# Antibody variants against a Bacillus DUF4183 domain-containing protein

Target sequence: MALQLMKLALRVTPDVTVEPVSTKYFYVAPTDLDVAASPFAIDAGAFFNDSGNAVTLLDIPANSYVNLSINGVPQMNGMFSYLAGAAGTGNVTINLQPSDTPILAGTPIVLEPV

Starting antibody Fv, numbered sequentially along each chain: VH: QVQLVQSGAEVKKPGASVKVSCKASGYTFTTYAMHWVRQAPGQGLEWMGYIEADDGITKYHQNFKDRVTMTRDTSISTAYMELSRLRSDDTAVYYCARLSGPYGVISHFVYWGQGTTVTVSS VL: DIVMSQSPSSLSASVGDRVTITCKSSQSLSSYYYSNNFLAWYQQKPGKSPKLLIYWASYLQSGVPDRFSGSGSGTDFTLTISSLQPEDFATYYCQQFSNGYTFGQGTKLEIK

The predicted pose of the binder on its target:
Amino acid sequence: MALQLMKLALRVTPDVTVEPVSTKYFYVAPTDLDVAASPFAIDAGAFFNDSGNAVTLLDIPANSYVNLSINGVPQMNGMFSYLAGAAGTGNVTINLQPSDTPILAGTPIVLEPV
Amino acid sequence: QVQLVQSGAEVKKPGASVKVSCKASGYTFTTYAMHWVRQAPGQGLEWMGYIEADDGITKYHQNFKDRVTMTRDTSISTAYMELSRLRSDDTAVYYCARLSGPYGVISHFVYWGQGTTVTVSS
Amino acid sequence: DIVMSQSPSSLSASVGDRVTITCKSSQSLSSYYYSNNFLAWYQQKPGKSPKLLIYWASYLQSGVPDRFSGSGSGTDFTLTISSLQPEDFATYYCQQFSNGYTFGQGTKLEIK
Repeated sequence: MALQLMKLALRVTPDVTVEPVSTKYFYVAPTDLDVAASPFAIDAGAFFNDSGNAVTLLDIPANSYVNLSINGVPQMNGMFSYLAGAAGTGNVTINLQPSDTPILAGTPIVLEPV
Repeated sequence: QVQLVQSGAEVKKPGASVKVSCKASGYTFTTYAMHWVRQAPGQGLEWMGYIEADDGITKYHQNFKDRVTMTRDTSISTAYMELSRLRSDDTAVYYCARLSGPYGVISHFVYWGQGTTVTVSS
Repeated sequence: DIVMSQSPSSLSASVGDRVTITCKSSQSLSSYYYSNNFLAWYQQKPGKSPKLLIYWASYLQSGVPDRFSGSGSGTDFTLTISSLQPEDFATYYCQQFSNGYTFGQGTKLEIK
């Protein structure tokens, strides 16, 4: 069975159904992140919550399923890893493959425990 | 052609302060943090802290947090490290250094300033 | 802080020799899922700034000669110089970047 990218021809933004205690974590690439510098380990302290406030830790509940999106496109589980925890302990690591295009500056990277 | 050029050597008495500058060129200054690392004579390297160039947020190693202040001036792409209440064991070469990755990305040091010798003697 | 221990503290060698330097961390530097190792090696000559040689334990920095190589994982790491050249006489530091930044105490490589 071939893996399928969930590619929708619709815009789910703006979705006005925002939960105040969202577990979504956001990082915006400040410069291009290319395959030559992969893997990229983004520190937990570099993420923001849904309100744009810095978070103190990546709180990923046990048994949760975790999605990673790059510019709104969900990524296969082999493309990333994560470690729950506070700044200096928790991180999200992205492993670009040789065939992957760079993550351009300004691209949102979103981690969502479901 | 990333370059980090530091201010010249300083001789200080105990109890004084020193402010070292680090002028950056060859990259977008605001997308990377500036780190400071020191090396006492004949000793290894000791990480002191960093400043994020865009918003000025700092993080200091516990050993220095009471005495170190890091600042920057984005208009001239320059970072500063000030160490107060100097003691003789602060005699060292002080380096500014930049990581390979932008702020938020855990990475390693690729670019180093030439070093600034600070001598603290009575 | 994660403590980094280098061995030996100094060594003497001749041009053409194979040299190994070891580095041991007090905590694992590898990710549970992907075995990425947050370790770098630097070379420093007297009066000069450190120069990056190896990152992620085994990746050779651009412009560094391929006689330099890094290996190891977890807590035990090795820098190897396969055929020593005159310009390689320097002090070598390992450095972890898993949690904060901690350097080994250095290994001084001298001409015999």

All structures and binding outcomes here are computer predictions, not measurements.

## Light-chain serine 31 to asparagine

Light-chain Ser31 has no steady target contact. With asparagine, predicted affinity rises, and the variant becomes the incumbent. Asn31 hydrogen-bonds to target Thr93, probably because its amide reaches farther than serine's hydroxyl.

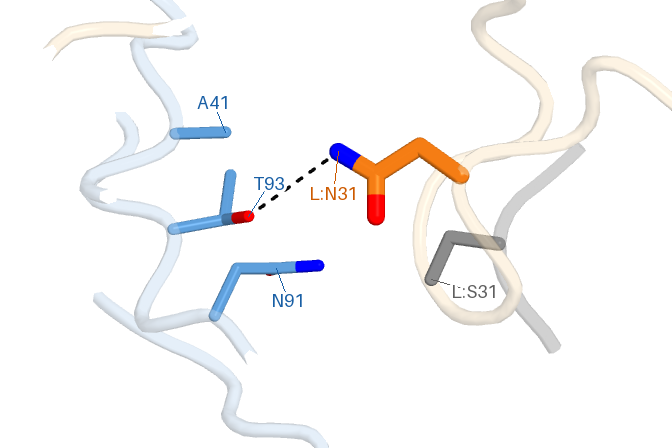
Light-chain serine 31 (gray) to asparagine (orange), with target Ala41, Asn91 and Thr93 (blue). Each close-up shows one of several predicted models, with close polar atoms joined by dashes; the description keeps to bonds found in a majority of the models.

## Light-chain asparagine 99 to serine

Light-chain Asn99 also lacks a stable partner. The serine variant ranks about the same, so the incumbent stays. Ser99 hydrogen-bonds to the target Gly88 backbone, perhaps only repaying the cost of displacing water.

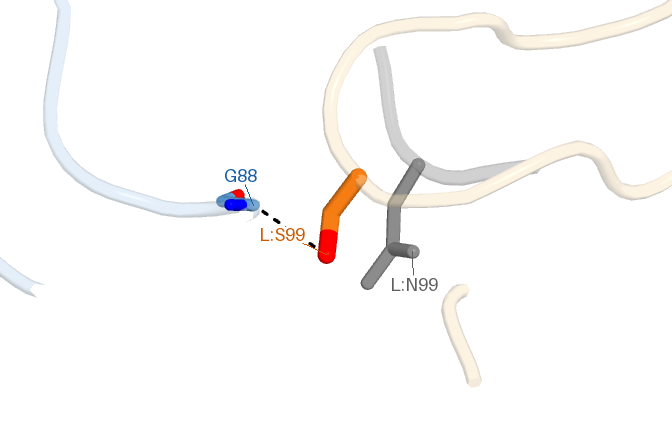
Light-chain asparagine 99 to serine, with target Gly88.

## Heavy-chain glycine 101 to glutamine and valine 105 to leucine

Heavy-chain Gly101 makes no lasting contact, while Val105 grazes target Tyr27, Phe40, Ala41 and Ile42. The modelled interaction gets stronger, and both mutations are kept.

Gln101 hydrogen-bonds to the target Ala37 backbone and rests against Phe40. Leu105 nestles against target Tyr27, Phe40 and Ile42. Better coverage of this hydrophobic patch is a likely reason, though the two contributions cannot be separated.

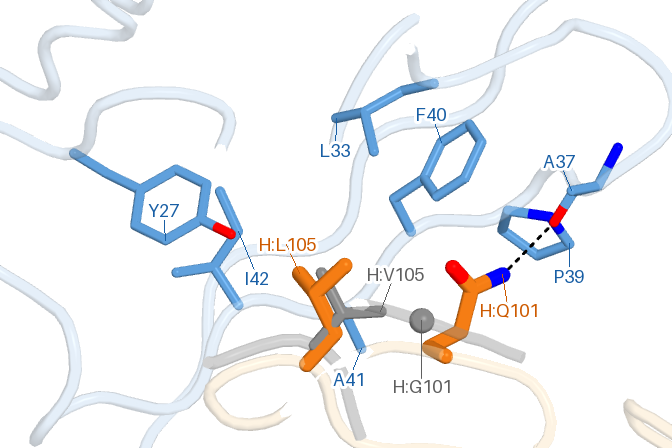
Heavy-chain glycine 101 to glutamine and valine 105 to leucine, with target Tyr27, Ala37, Phe40 and Ile42.

## Heavy-chain leucine 105 to valine; light-chain tyrosine 33 to arginine and asparagine 99 to aspartate

Heavy-chain Leu105 covers that patch, light-chain Tyr33 meets target Tyr82, and light-chain Asn99 brushes target Gly88 and Thr89. Predicted affinity falls, and the incumbent stands.

Val105 retains only target Phe40, Arg33 has no steady partner, and Asp99 skims target Gly88. Light-chain Tyr32 also loses target Tyr82. Reduced packing by either chain could explain the decline.

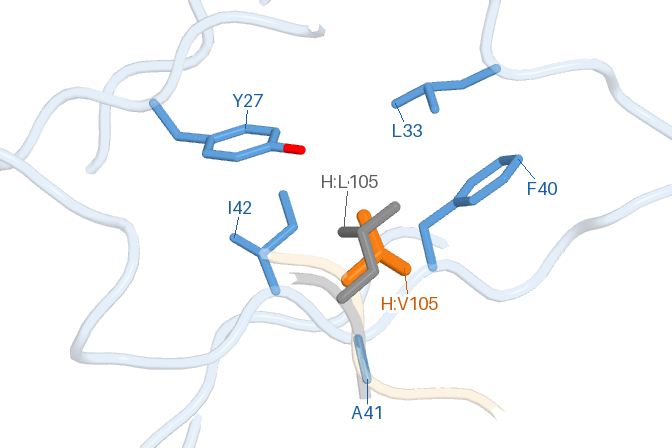
Heavy-chain leucine 105 to valine, with target Tyr27, Phe40 and Ile42.

## Light-chain asparagine 99 to serine, in a new background

Light-chain Asn99, only grazing target Gly88 and Thr89, again becomes serine. Predicted affinity is essentially unchanged, and the mutation is set aside. Ser99 hydrogen-bonds to both residues, showing that extra bonds need not improve a ranking.

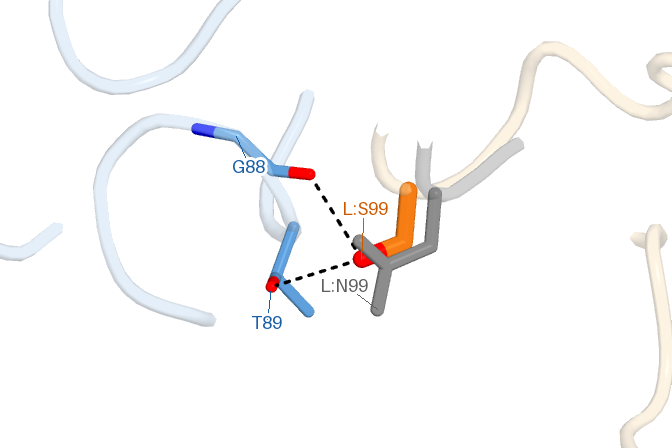
Light-chain asparagine 99 to serine, with target Gly88 and Thr89.

## Heavy-chain leucine 105 to isoleucine; light-chain tyrosine 33 to valine and phenylalanine 38 to tryptophan

Heavy-chain Leu105 occupies the hydrophobic patch. Light-chain Tyr33 touches target Tyr82, and light-chain Phe38 lies against target Ala41 and Asn91. The variant ranks level with the incumbent, which remains.

Ile105 contacts target Leu33 and Phe40, Val33 meets target Ser81, and Trp38 keeps target Ala41. New heavy-chain contacts elsewhere may offset hydrogen bonds lost by light-chain Asn31.

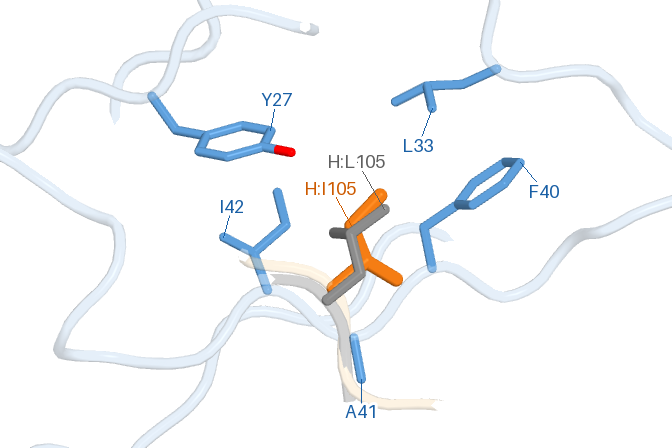
Heavy-chain leucine 105 to isoleucine, with target Leu33 and Phe40.

## Light-chain tyrosine 32 to asparagine, tyrosine 33 to lysine and asparagine 99 to serine

Both tyrosines lean on target Tyr82, and Tyr32 also pairs with its backbone and touches target Leu83. Asn99 skims target Gly88 and Thr89. The modelled interface improves, and all three mutations carry forward.

Asn32 keeps the backbone pairing and adds a side-chain hydrogen bond to the target Tyr82 backbone. Lys33 has no steady contact, and Ser99 bonds to target Gly88. Since Ser99 alone was neutral, the gain plausibly involves position 32 or 33.

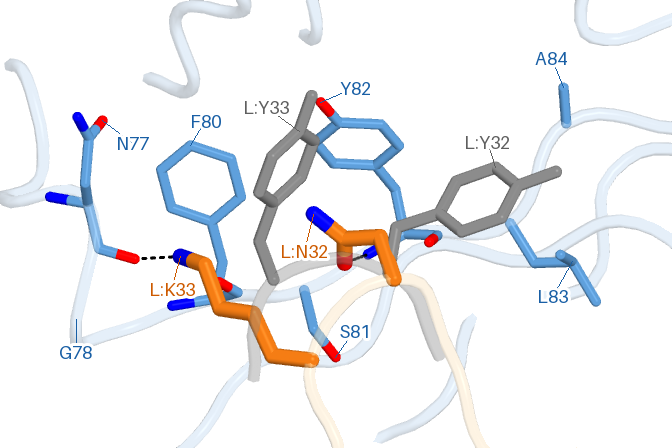
Light-chain tyrosine 32 to asparagine and tyrosine 33 to lysine, with target Ser81, Tyr82 and Leu83.

## Heavy-chain isoleucine 106 to methionine; light-chain asparagine 32 to phenylalanine

Heavy-chain Ile106 pairs backbones with target Ala41 and contacts Asp43 and Asn91, while light-chain Asn32 bonds to target Tyr82. Predicted affinity falls sharply, and neither mutation is kept.

Met106 preserves isoleucine's contacts, but Phe32 loses the hydrogen bonds. Heavy-chain Gln101 and light-chain Asn31 and Phe38 also lose packing, suggesting a wider disturbance that either mutation could cause.

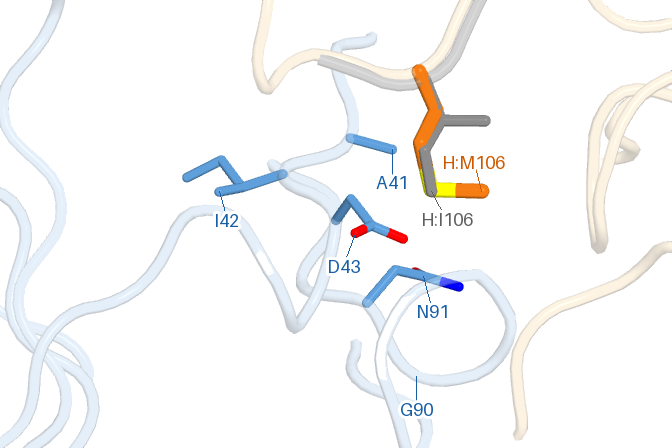
Heavy-chain isoleucine 106 to methionine, with target Ala41, Asp43 and Asn91.

## Heavy-chain valine 110 to leucine; light-chain serine 98 to leucine and serine 99 to asparagine

Heavy-chain Val110 has no steady target contact. In the light chain, Ser98 brushes target Gly88 and Thr89, and Ser99 bonds to target Gly88. The ranking hardly moves, leaving the incumbent in place.

Leu110 remains unengaged, Leu98 reaches target Leu83, and Asn99 gives up the hydrogen bond. The effects may be small or may cancel.

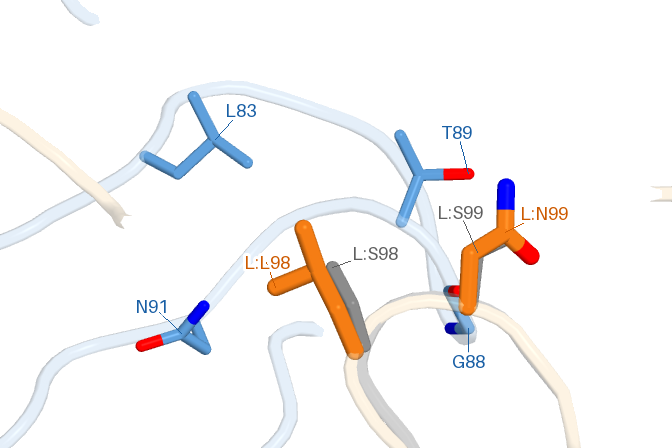
Light-chain serine 98 to leucine and serine 99 to asparagine, with target Leu83, Gly88 and Thr89.

## Light-chain asparagine 31 to aspartate

Light-chain Asn31 hydrogen-bonds to target Ser81, Asn91 and Thr93 and touches Tyr82. With aspartate, the modelled interaction holds steady, and the incumbent stays. Asp31 keeps only target Ser81, while light-chain Ser99 gains a bond to target Thr89. The contacts do not readily explain this tolerance.

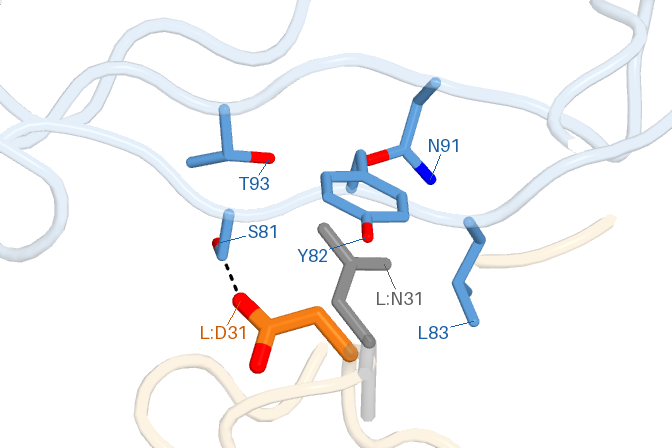
Light-chain asparagine 31 to aspartate, with target Ser81, Asn91 and Thr93.

## Heavy-chain leucine 105 to aspartate

Heavy-chain Leu105 sits against target Tyr27 and Ile42. The aspartate variant ranks far worse and is dropped. It cannot be placed reliably on the target, probably because burying a charge against nonpolar side chains is costly.

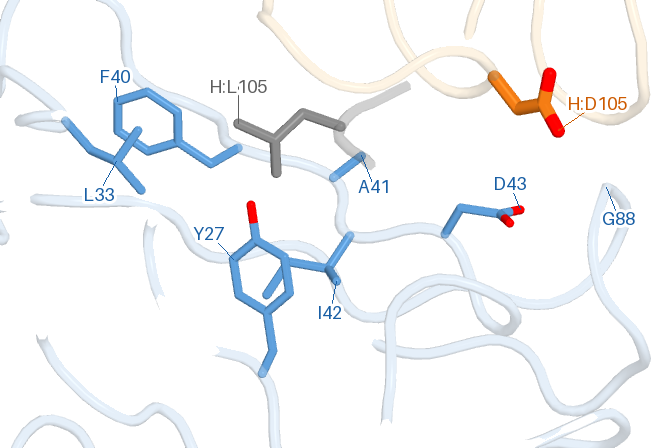
Heavy-chain leucine 105 to aspartate, overlaid on the incumbent's pose, with target Tyr27, Phe40 and Ile42.

## Light-chain lysine 33 to leucine and phenylalanine 38 to leucine

Light-chain Lys33 has no regular partner, whereas Phe38 contacts target Ala41 and Asn91. The modelled interface deteriorates, so the incumbent remains.

Leu33 meets target Ser81, but Leu38 loses steady contact, and light-chain Asn31 loses its Ser81 bond. Leucine may be too short to replace the ring at 38, although Leu33 could also contribute.

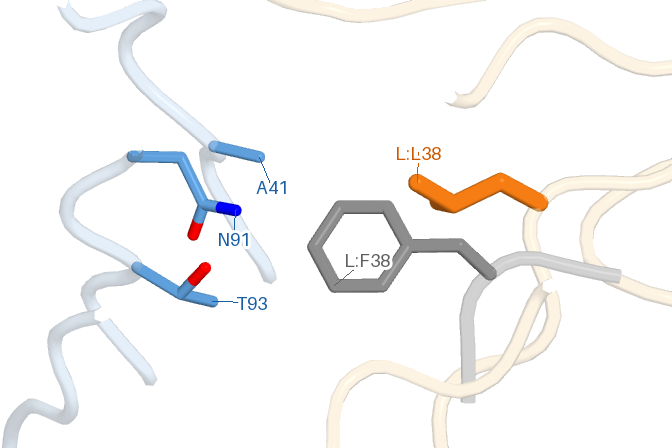
Light-chain phenylalanine 38 to leucine, with target Ala41 and Asn91.

## Heavy-chain isoleucine 106 to histidine; light-chain asparagine 32 to leucine and serine 35 to valine

Heavy-chain Ile106 engages target Ala41, Asp43 and Asn91. Light-chain Asn32 bonds to target Tyr82, and light-chain Ser35 grazes target Ser81. The modelled interaction gets weaker, and the variant is discarded.

His106 keeps the backbone pairing and hydrogen-bonds to target Asp43, but Leu32 and Val35 make no lasting contact. Target Asn91 loses partners in both chains, which may contribute to the decline.

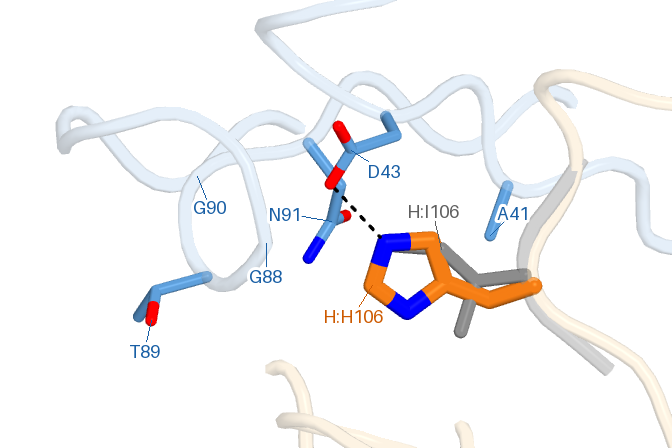
Heavy-chain isoleucine 106 to histidine, with target Ala41, Asp43 and Asn91.

## Light-chain lysine 33 to valine

Light-chain Lys33 does not steadily engage the target. With valine, predicted affinity is about the same, and lysine stays. Val33 is equally unengaged, suggesting that the charge matters little here.

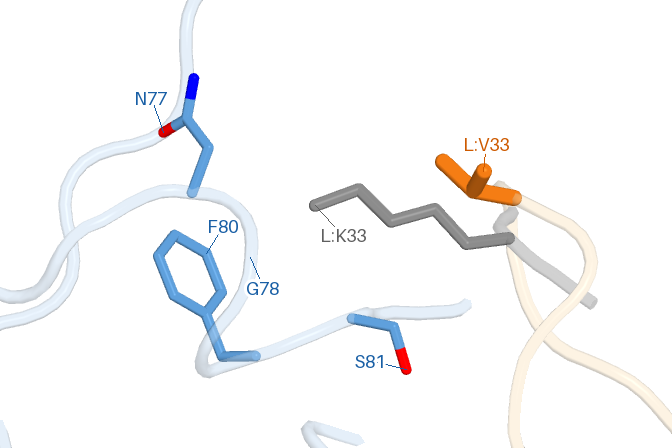
Light-chain lysine 33 to valine, with target Phe80 and Ser81.

## Light-chain asparagine 32 to serine and serine 98 to isoleucine

Light-chain Asn32 bonds to target Tyr82, while light-chain Ser98 skims target Gly88 and Thr89. The variant ranks better and becomes the incumbent.

Ser32 gives up those bonds and merely brushes target Ser81, but Ile98 and light-chain Asn31 now press against target Leu83. Covering that leucine may outweigh the loss, though neither mutation is isolated, and Leu98 reached it earlier without a net gain.

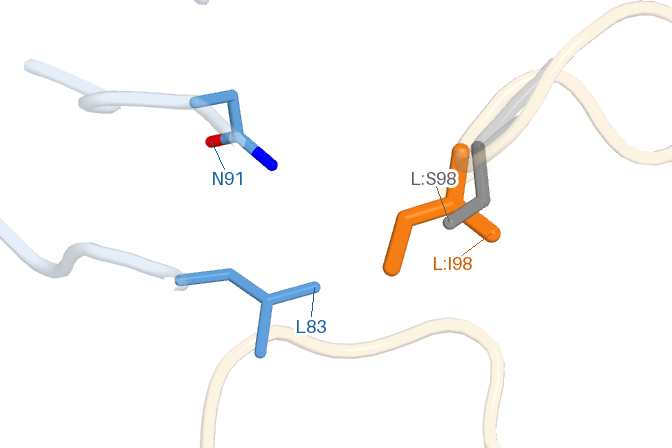
Light-chain serine 98 to isoleucine, with target Leu83 and Asn91.

## The final design and what the predictions favor

This incumbent is the best overall, ranking far better than the start, with a confidently predicted interface. It carries heavy-chain Gln101 and Leu105 and light-chain Asn31, Ser32, Lys33, Ile98 and Ser99.

Final sequence: VH: QVQLVQSGAEVKKPGASVKVSCKASGYTFTTYAMHWVRQAPGQGLEWMGYIEADDGITKYHQNFKDRVTMTRDTSISTAYMELSRLRSDDTAVYYCARLSQPYGLISHFVYWGQGTTVTVSS VL: DIVMSQSPSSLSASVGDRVTITCKSSQSLSNSKYSNNFLAWYQQKPGKSPKLLIYWASYLQSGVPDRFSGSGSGTDFTLTISSLQPEDFATYYCQQFISGYTFGQGTKLEIK

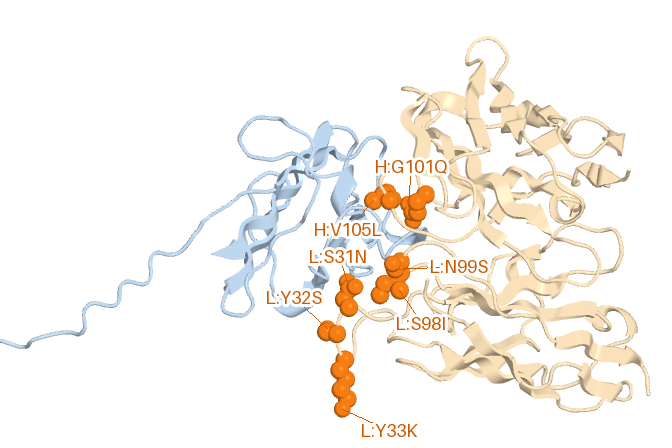
The final complex, with the target pale blue, the binder pale orange and mutated side chains as orange spheres.

In the heavy chain, the predictions favor a hydrophobic side chain of leucine's size at 105, against target Tyr27, Phe40 and Ile42, with Gln101 alongside. Gly104 and Ile106 pair with the target backbone at Asp43 and Ala41, and heavy-chain Pro102 covers target Pro30 and Thr31.

In the light chain, they favor asparagine or aspartate at 31 near target Ser81, an aromatic ring at 38 against target Ala41, and Ile98 against target Leu83, combined with serine at 32. Light-chain Asn36, Trp56 and Tyr59 gather around target Pro39, while light-chain positions 33 and 99 tolerate some variation.

Above all, the predictions disfavor aspartate at heavy-chain 105. Less certainly, because the mutations come in combinations, they argue against shrinking heavy-chain Leu105 or light-chain Phe38, and against replacing heavy-chain Ile106 while placing a nonpolar residue at light-chain 32.